The target is a bacterial PhoP family transcriptional regulator.

Target sequence: MSLSPTEFTLLRYFVINAGTVLSKPKILDHVWRYDFGGDVNVVESYVSYLRRKIDTGEKRLLHTLRGVGYVLREPR

Starting nanobody, numbered sequentially along its chain: QVQLVETGGGLVQPGGSLKLSCAASGSISRIYIMGWYRQAPGKQRELVATMFLNGLIASEDSVKGRFTISRDNAKNTVYLQMNSLKPEDTAVYYCNALIRSGPGSEYWGQGTQVTVSS

All structures and outcomes here are computed predictions, not measurements.

Trial 1 applied T50→R, N54→V, L56→F and N96→D to the starting nanobody, the parent. In CDR2, T50 had packed on target F8, N54 had hydrogen-bonded to the backbone of target K53, and L56 had touched target M1, L3 and K53. N96 had grazed target R12. Predicted binding after these substitutions was weaker, and no reliable pose emerged. Valine cannot make a side-chain hydrogen bond, and arginine may have crowded F8.

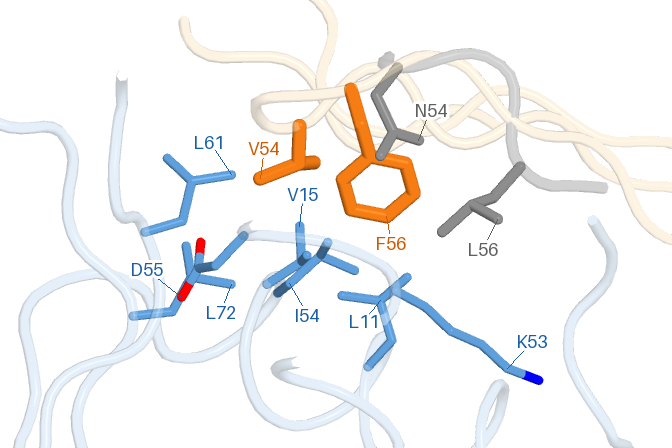
Binder L56→F and N54→V overlaid on the parent's pose near target K53, I54 and L61, with old side chains gray, new ones orange and target residues blue. Here and below, any dashes link polar atoms that lie close in one sampled model; the description keeps to bonds found in a majority of the models.

Trial 2 made I33→Y and R100→I. I33, in CDR1, had rested on target F8, L11 and V15, while R100, in CDR3, had formed a salt bridge with target E74. Modelled binding was far worse than the parent's. The complex was unresolved, but added bulk on a hydrophobic patch and a lost charge pair were both plausible costs.

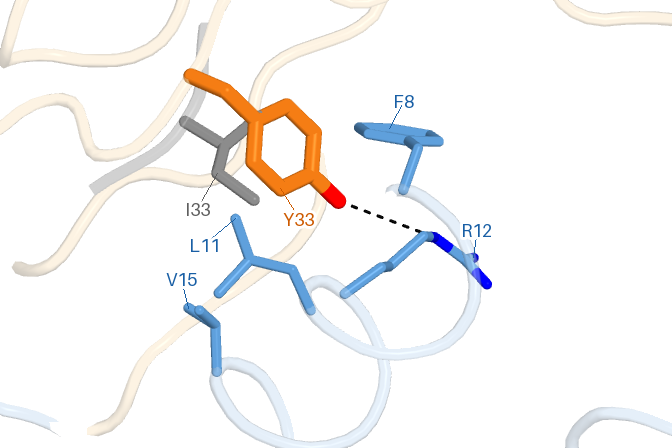
Binder I33→Y beside target F8, L11, R12 and V15.

Trial 3 combined F52→M, N54→F, L56→Y and A58→V. F52 had packed against target L11, I54 and L61, and A58 against target F8, while N54 and L56 had met target K53. With these introduced, predicted affinity fell sharply. No placement was trustworthy, though flexible methionine may have covered the hydrophobic surface less well than a ring.

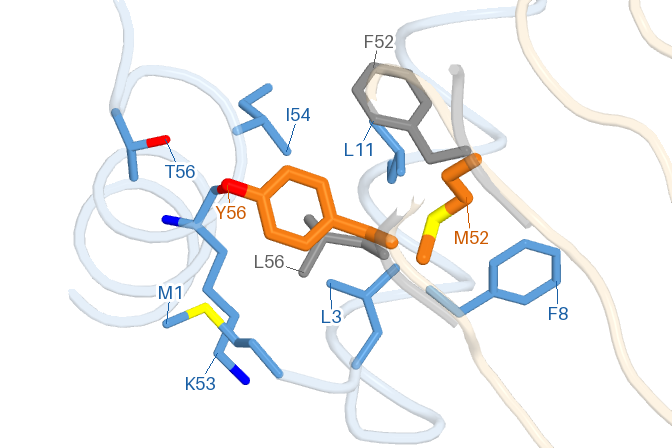
Binder L56→Y and F52→M overlaid on the parent's pose near target L3, L11, K53 and I54.

Trial 4 brought I33→L, N54→I, I57→L and L98→P. Alongside the contacts of I33 and N54, I57 had shared a backbone hydrogen bond with target L3, and L98 had lain against target R12, V15 and I16. Computed binding was weaker, with an uncertain pose. Proline has less reach than leucine and restricts the backbone, so it may have distorted CDR3.

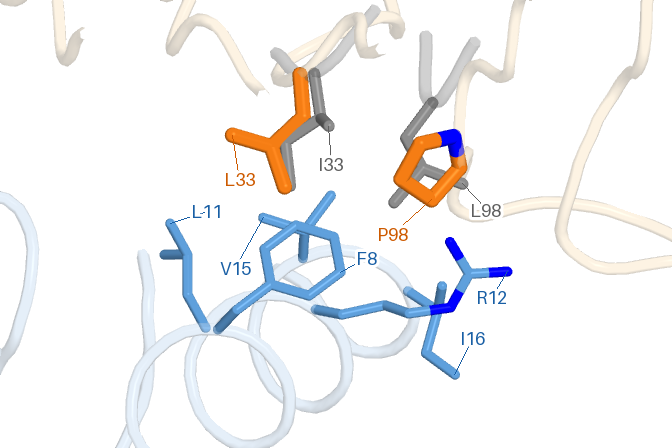
Binder I33→L and L98→P beside target F8, R12, V15 and I16.

Trial 5 changed CDR1 with R30→K and I33→H. R30 had paired with the charge of target E74, and I33 had covered target F8, L11 and V15. Predicted binding was much poorer than the parent's, and the binder could not be placed reliably. Since lysine kept the charge, polar histidine on a nonpolar patch seemed the likelier problem.

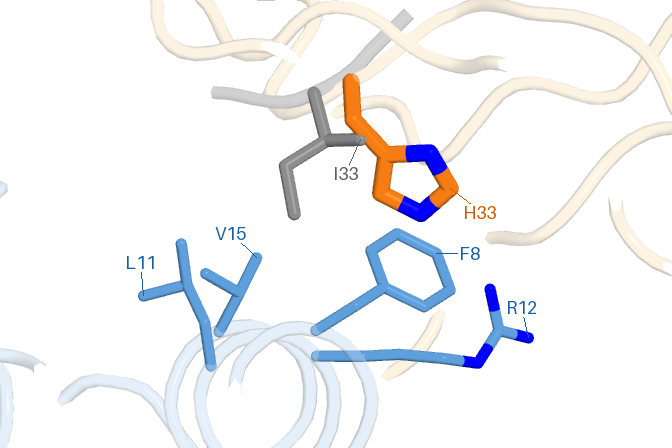
Binder I33→H beside target F8, L11 and V15.

Trial 6 paired T50→I, at a contact with target F8, with I57→N, at the backbone bond to target L3. Modelled affinity dropped steeply. No dependable structure showed why, and asparagine could in principle have kept that bond.

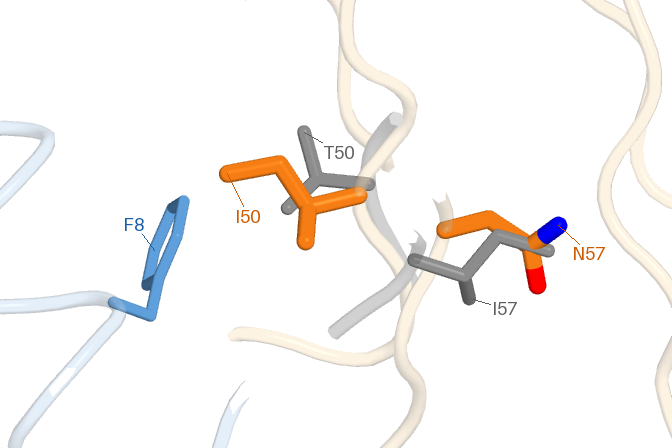
Binder I57→N and T50→I overlaid on the parent's pose near target F8.

Trial 7 introduced I33→V, L56→D, A58→D and G102→L. I33 and A58 had touched target F8, L56 had touched target M1, L3 and K53, and G102 had lacked a steady partner. Binding was predicted to be weaker, and the pose was undetermined. Burying aspartates against nonpolar side chains strips away their water, which may have contributed.

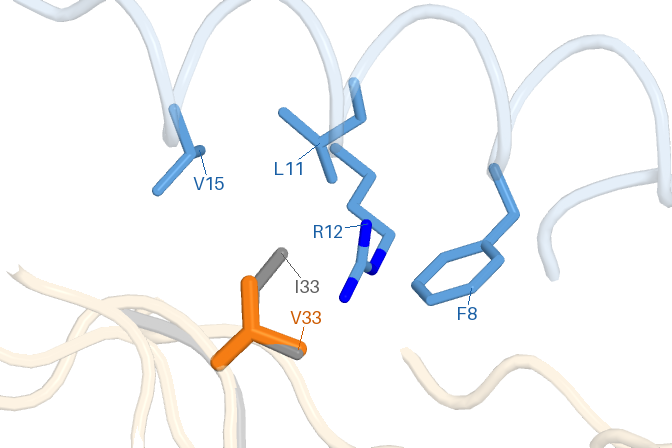
Binder I33→V overlaid on the parent's pose near target F8, L11 and V15.

Trial 8 made L53→F, L56→V, P103→R and S105→T. Of these, only L56 had held steady contacts, with target M1, L3 and K53. Computed binding was better than the parent's, and this variant became the parent. F53 now packed on target L61, V56 lay against target S2 and L3, and R103 hydrogen-bonded to target T20, while T105 stayed free. I57 added a backbone bond to target M1. Engaging idle positions probably helped, although no substitution was tested alone.

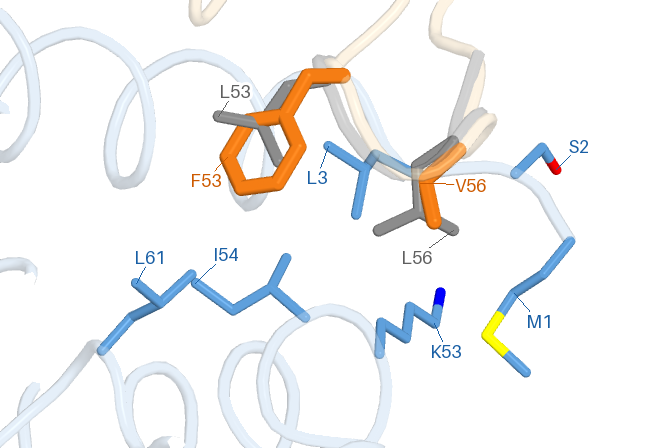
Binder L56→V and L53→F beside target S2, L3 and L61.

Trial 9 combined N54→S, G55→D, A58→V and R103→S. N54 had bonded to the backbone of target K53, A58 had touched target F8, R103 had bonded to target T20, and G55 had made no lasting contact. Predicted affinity held roughly steady, and the parent was retained. S54, D55 and S103 found no partners, while V58 stayed on F8. I57 gained packing on target L3 and F8 but lost its bond to target M1, and I33 left F8 as V56 left L3. The lost hydrogen bonds were apparently dispensable or offset by the new packing.

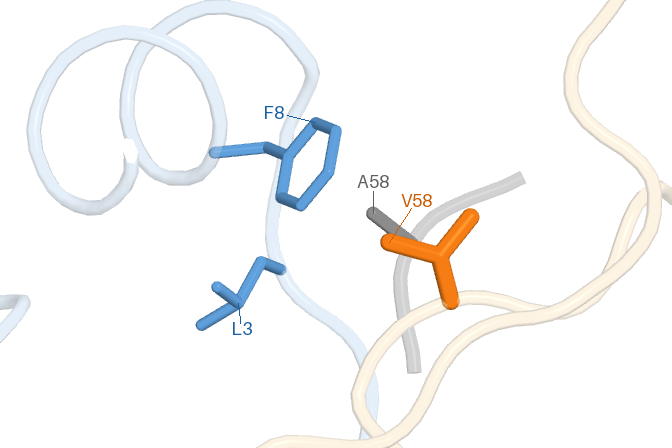
Binder A58→V beside target L3 and F8.

Trial 10 applied Y32→I, F52→W, A58→I and R103→N. Y32 had packed on target V15 and hydrogen-bonded to target E74. F52 had covered target L11, I54 and L61, A58 had met target F8, and R103 had reached target T20. Modelled binding was far weaker, without a credible pose. The larger side chains at 52 and 58 may have overfilled the interface.

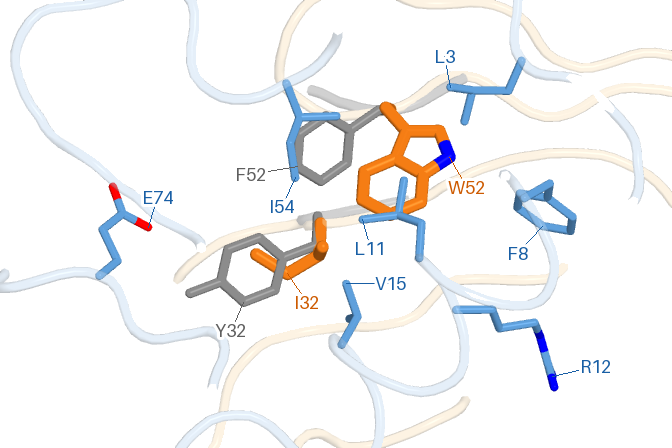
Binder F52→W and Y32→I overlaid on the parent's pose near target L11, V15, I54 and E74.

Trial 11 brought I33→V, T50→V, N96→E and E106→Q. I33 and T50 had shared target F8, N96 had brushed target R12, and E106 had formed a salt bridge with that arginine. Predicted binding was worse than the parent's. The pose shifted, none of the new residues held a steady contact, and R100 replaced R30 in pairing with target E74. A shorter side chain at 33 and a neutral one at 106 may have loosened the fit.

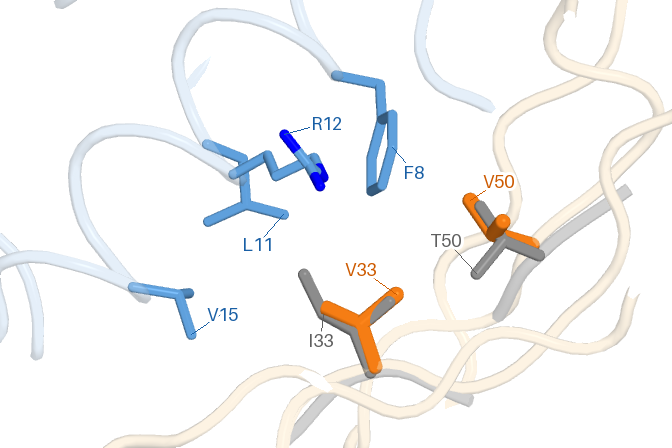
Binder I33→V and T50→V beside target F8, L11 and V15.

Trial 12 made R30→S, V56→L, A58→K and E106→D. R30 and E106 had formed salt bridges with target E74 and R12, respectively, V56 had touched target S2 and L3, and A58 had touched target F8. Computed affinity fell sharply. S30 lost contact, D106 kept its bridge, and L56 packed on target M1 and L3. K58 lay against target L3 and F8 and bonded to the L3 backbone. Y32 lost its bond to E74, and I33 moved from target F8 and L11 to R12. Lysine may have disturbed the central packing, a cost its new contacts did not repay.

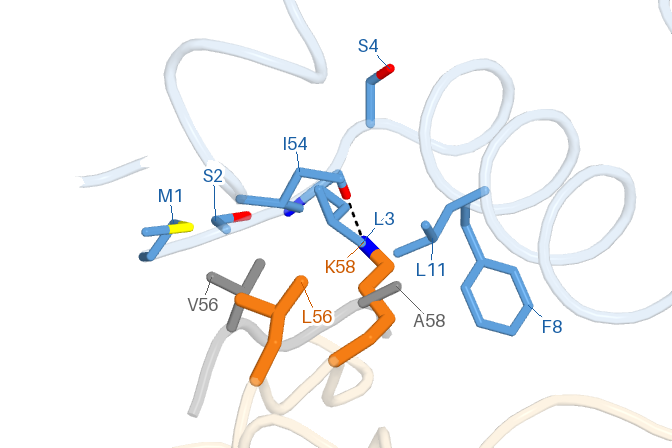
Binder V56→L and A58→K beside target M1, L3 and F8.

Trial 13 combined I33→V, F52→Y, A58→K and N96→Q. I33, F52 and A58 had together covered target F8, L11, V15, I54 and L61, while N96 had skimmed target R12. Predicted binding was much weaker, and the complex was unresolved. Adding a hydroxyl and a charge to this hydrophobic region was a plausible cause.

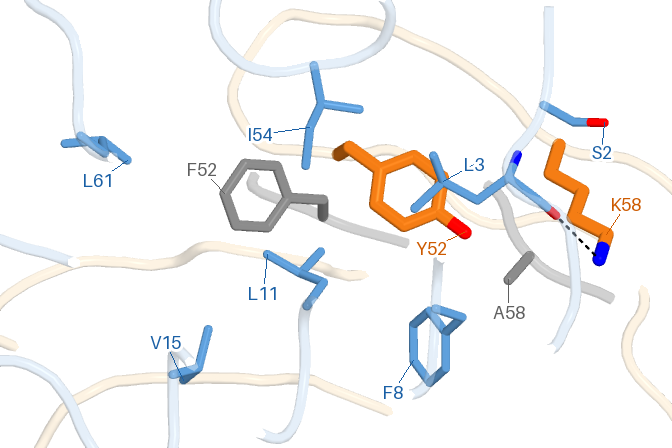
Binder F52→Y and A58→K beside target F8, L11, I54 and L61.

Trial 14 introduced R30→H, G55→I, V56→M and N96→T. R30 had paired with target E74, V56 had touched target S2 and L3, N96 had grazed target R12, and G55 had been free. Modelled binding was poorer than the parent's. In a shifted pose, H30 hydrogen-bonded to E74, I55 packed on target I54, M56 only brushed target M1, and T96 had no partner. I57 gained packing on target L3 and F8, but I33 and framework L47 both left F8, and Y32 lost its bond to E74. The shift seemingly cost more than it supplied.

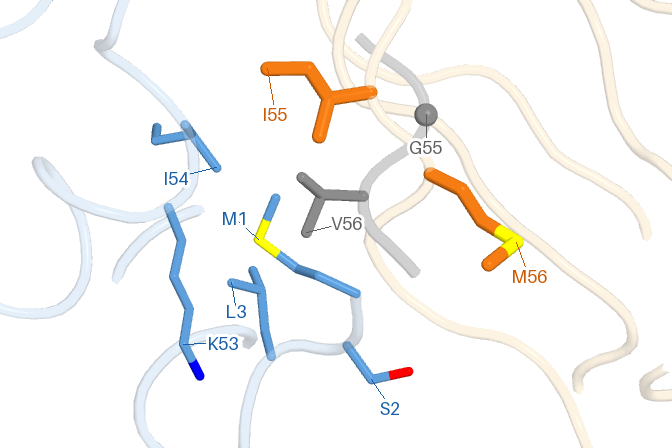
Binder V56→M and G55→I beside target M1, L3 and I54.

Trial 15 altered CDR2 with F52→E, N54→T, G55→L and I57→T. F52 had packed on target L11, I54 and L61, N54 and I57 had bonded to the target's backbone, and G55 had been unengaged. Predicted affinity plunged, leaving no reliable pose. Glutamate was probably ill suited to the hydrophobic site of the phenyl ring.

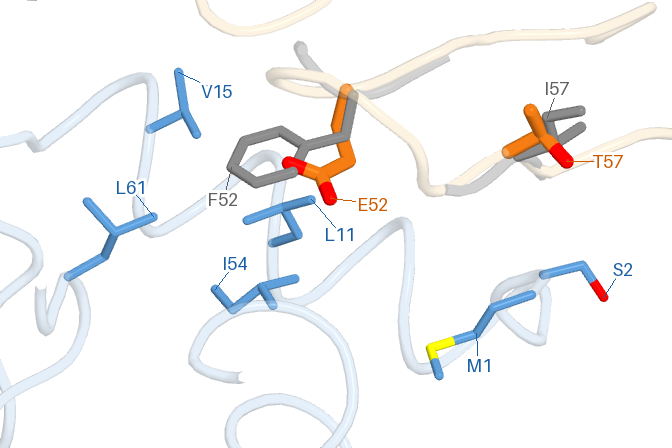
Binder F52→E and I57→T beside target M1, L11, I54 and L61.

Trial 16 paired I57→S with E106→N. I57 had made backbone bonds to target M1 and L3, and E106 a salt bridge to target R12. Computed binding was far weaker, with no settled placement. Asparagine removed the charge pairing, and serine may have supported the CDR2 backbone less well.

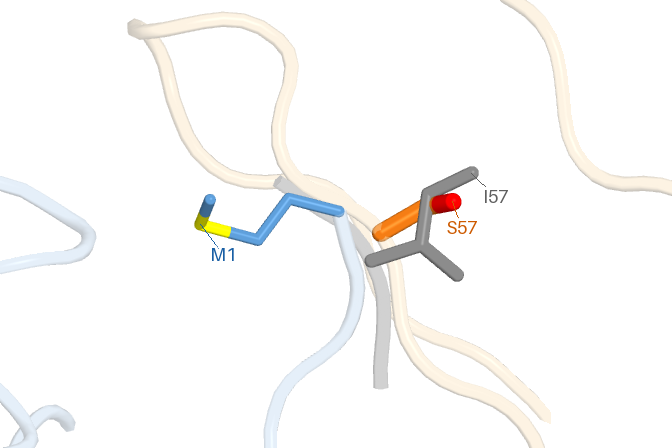
Binder I57→S overlaid on the parent's pose near target M1.

Trial 17 made Y32→M and G104→V. Y32 had packed on target V15 and hydrogen-bonded to target E74, while G104 had shared a backbone bond with V15. Predicted binding was far better than the parent's, and both substitutions were kept. M32 packed on V15 and E74, and V104 on target V15 and I16. F52 also reached V15, F53 reached E74, and R30 exchanged its E74 salt bridge for a bond to the backbone of target P75. Fuller hydrophobic coverage around V15 likely outweighed the lost polar contacts, though the credit could not be divided between the substitutions.

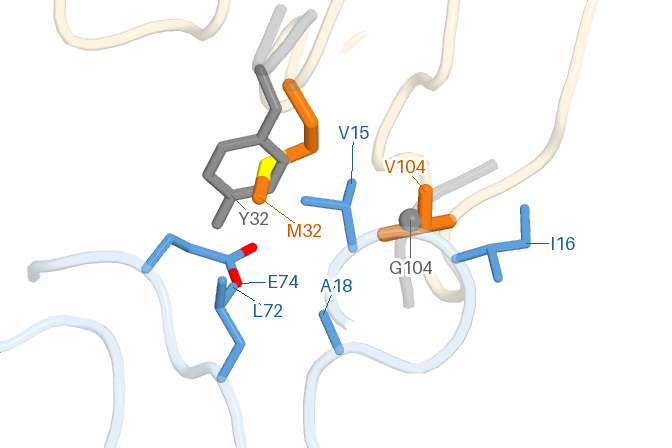
Binder Y32→M and G104→V beside target V15, I16 and E74.

This variant was the best overall, with a confidently modelled interface and far stronger predicted binding than the starting nanobody. It carried Y32→M, L53→F, L56→V, P103→R, G104→V and S105→T.

Final sequence: QVQLVETGGGLVQPGGSLKLSCAASGSISRIMIMGWYRQAPGKQRELVATMFFNGVIASEDSVKGRFTISRDNAKNTVYLQMNSLKPEDTAVYYCNALIRSGRVTEYWGQGTQVTVSS

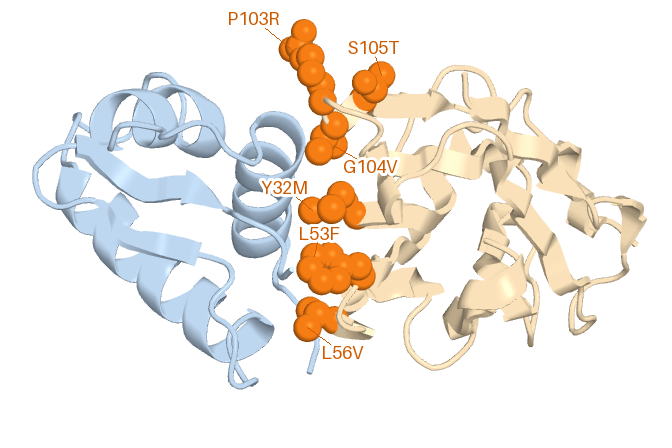
The final complex, with the target pale blue, the binder pale orange and side chains that differ from the start as orange spheres.

The predictions favored close, largely nonpolar coverage of the target's helical face. On the binder, that meant I33 over target F8, L11 and V15, with L47, T50 and a small residue at 58 around F8. M32, L98 and V104 surrounded target V15, F52 spanned target L11, V15, I54 and L61, and F53 extended the cover to target E74 and P75. At the edges, the favored design placed compact V56 and the I57 backbone against target L3, acidic E106 against target R12, and basic R100 against target E74.

The predictions argued against replacing binder I33, F52, I57 or E106, since every variant that did so fared worse, even with conservative changes. They also disfavored charged side chains beside target F8. Substitutions always came in groups, so these preferences remain inferences, but the predicted gains came when that core was preserved and hydrophobic packing was added around it.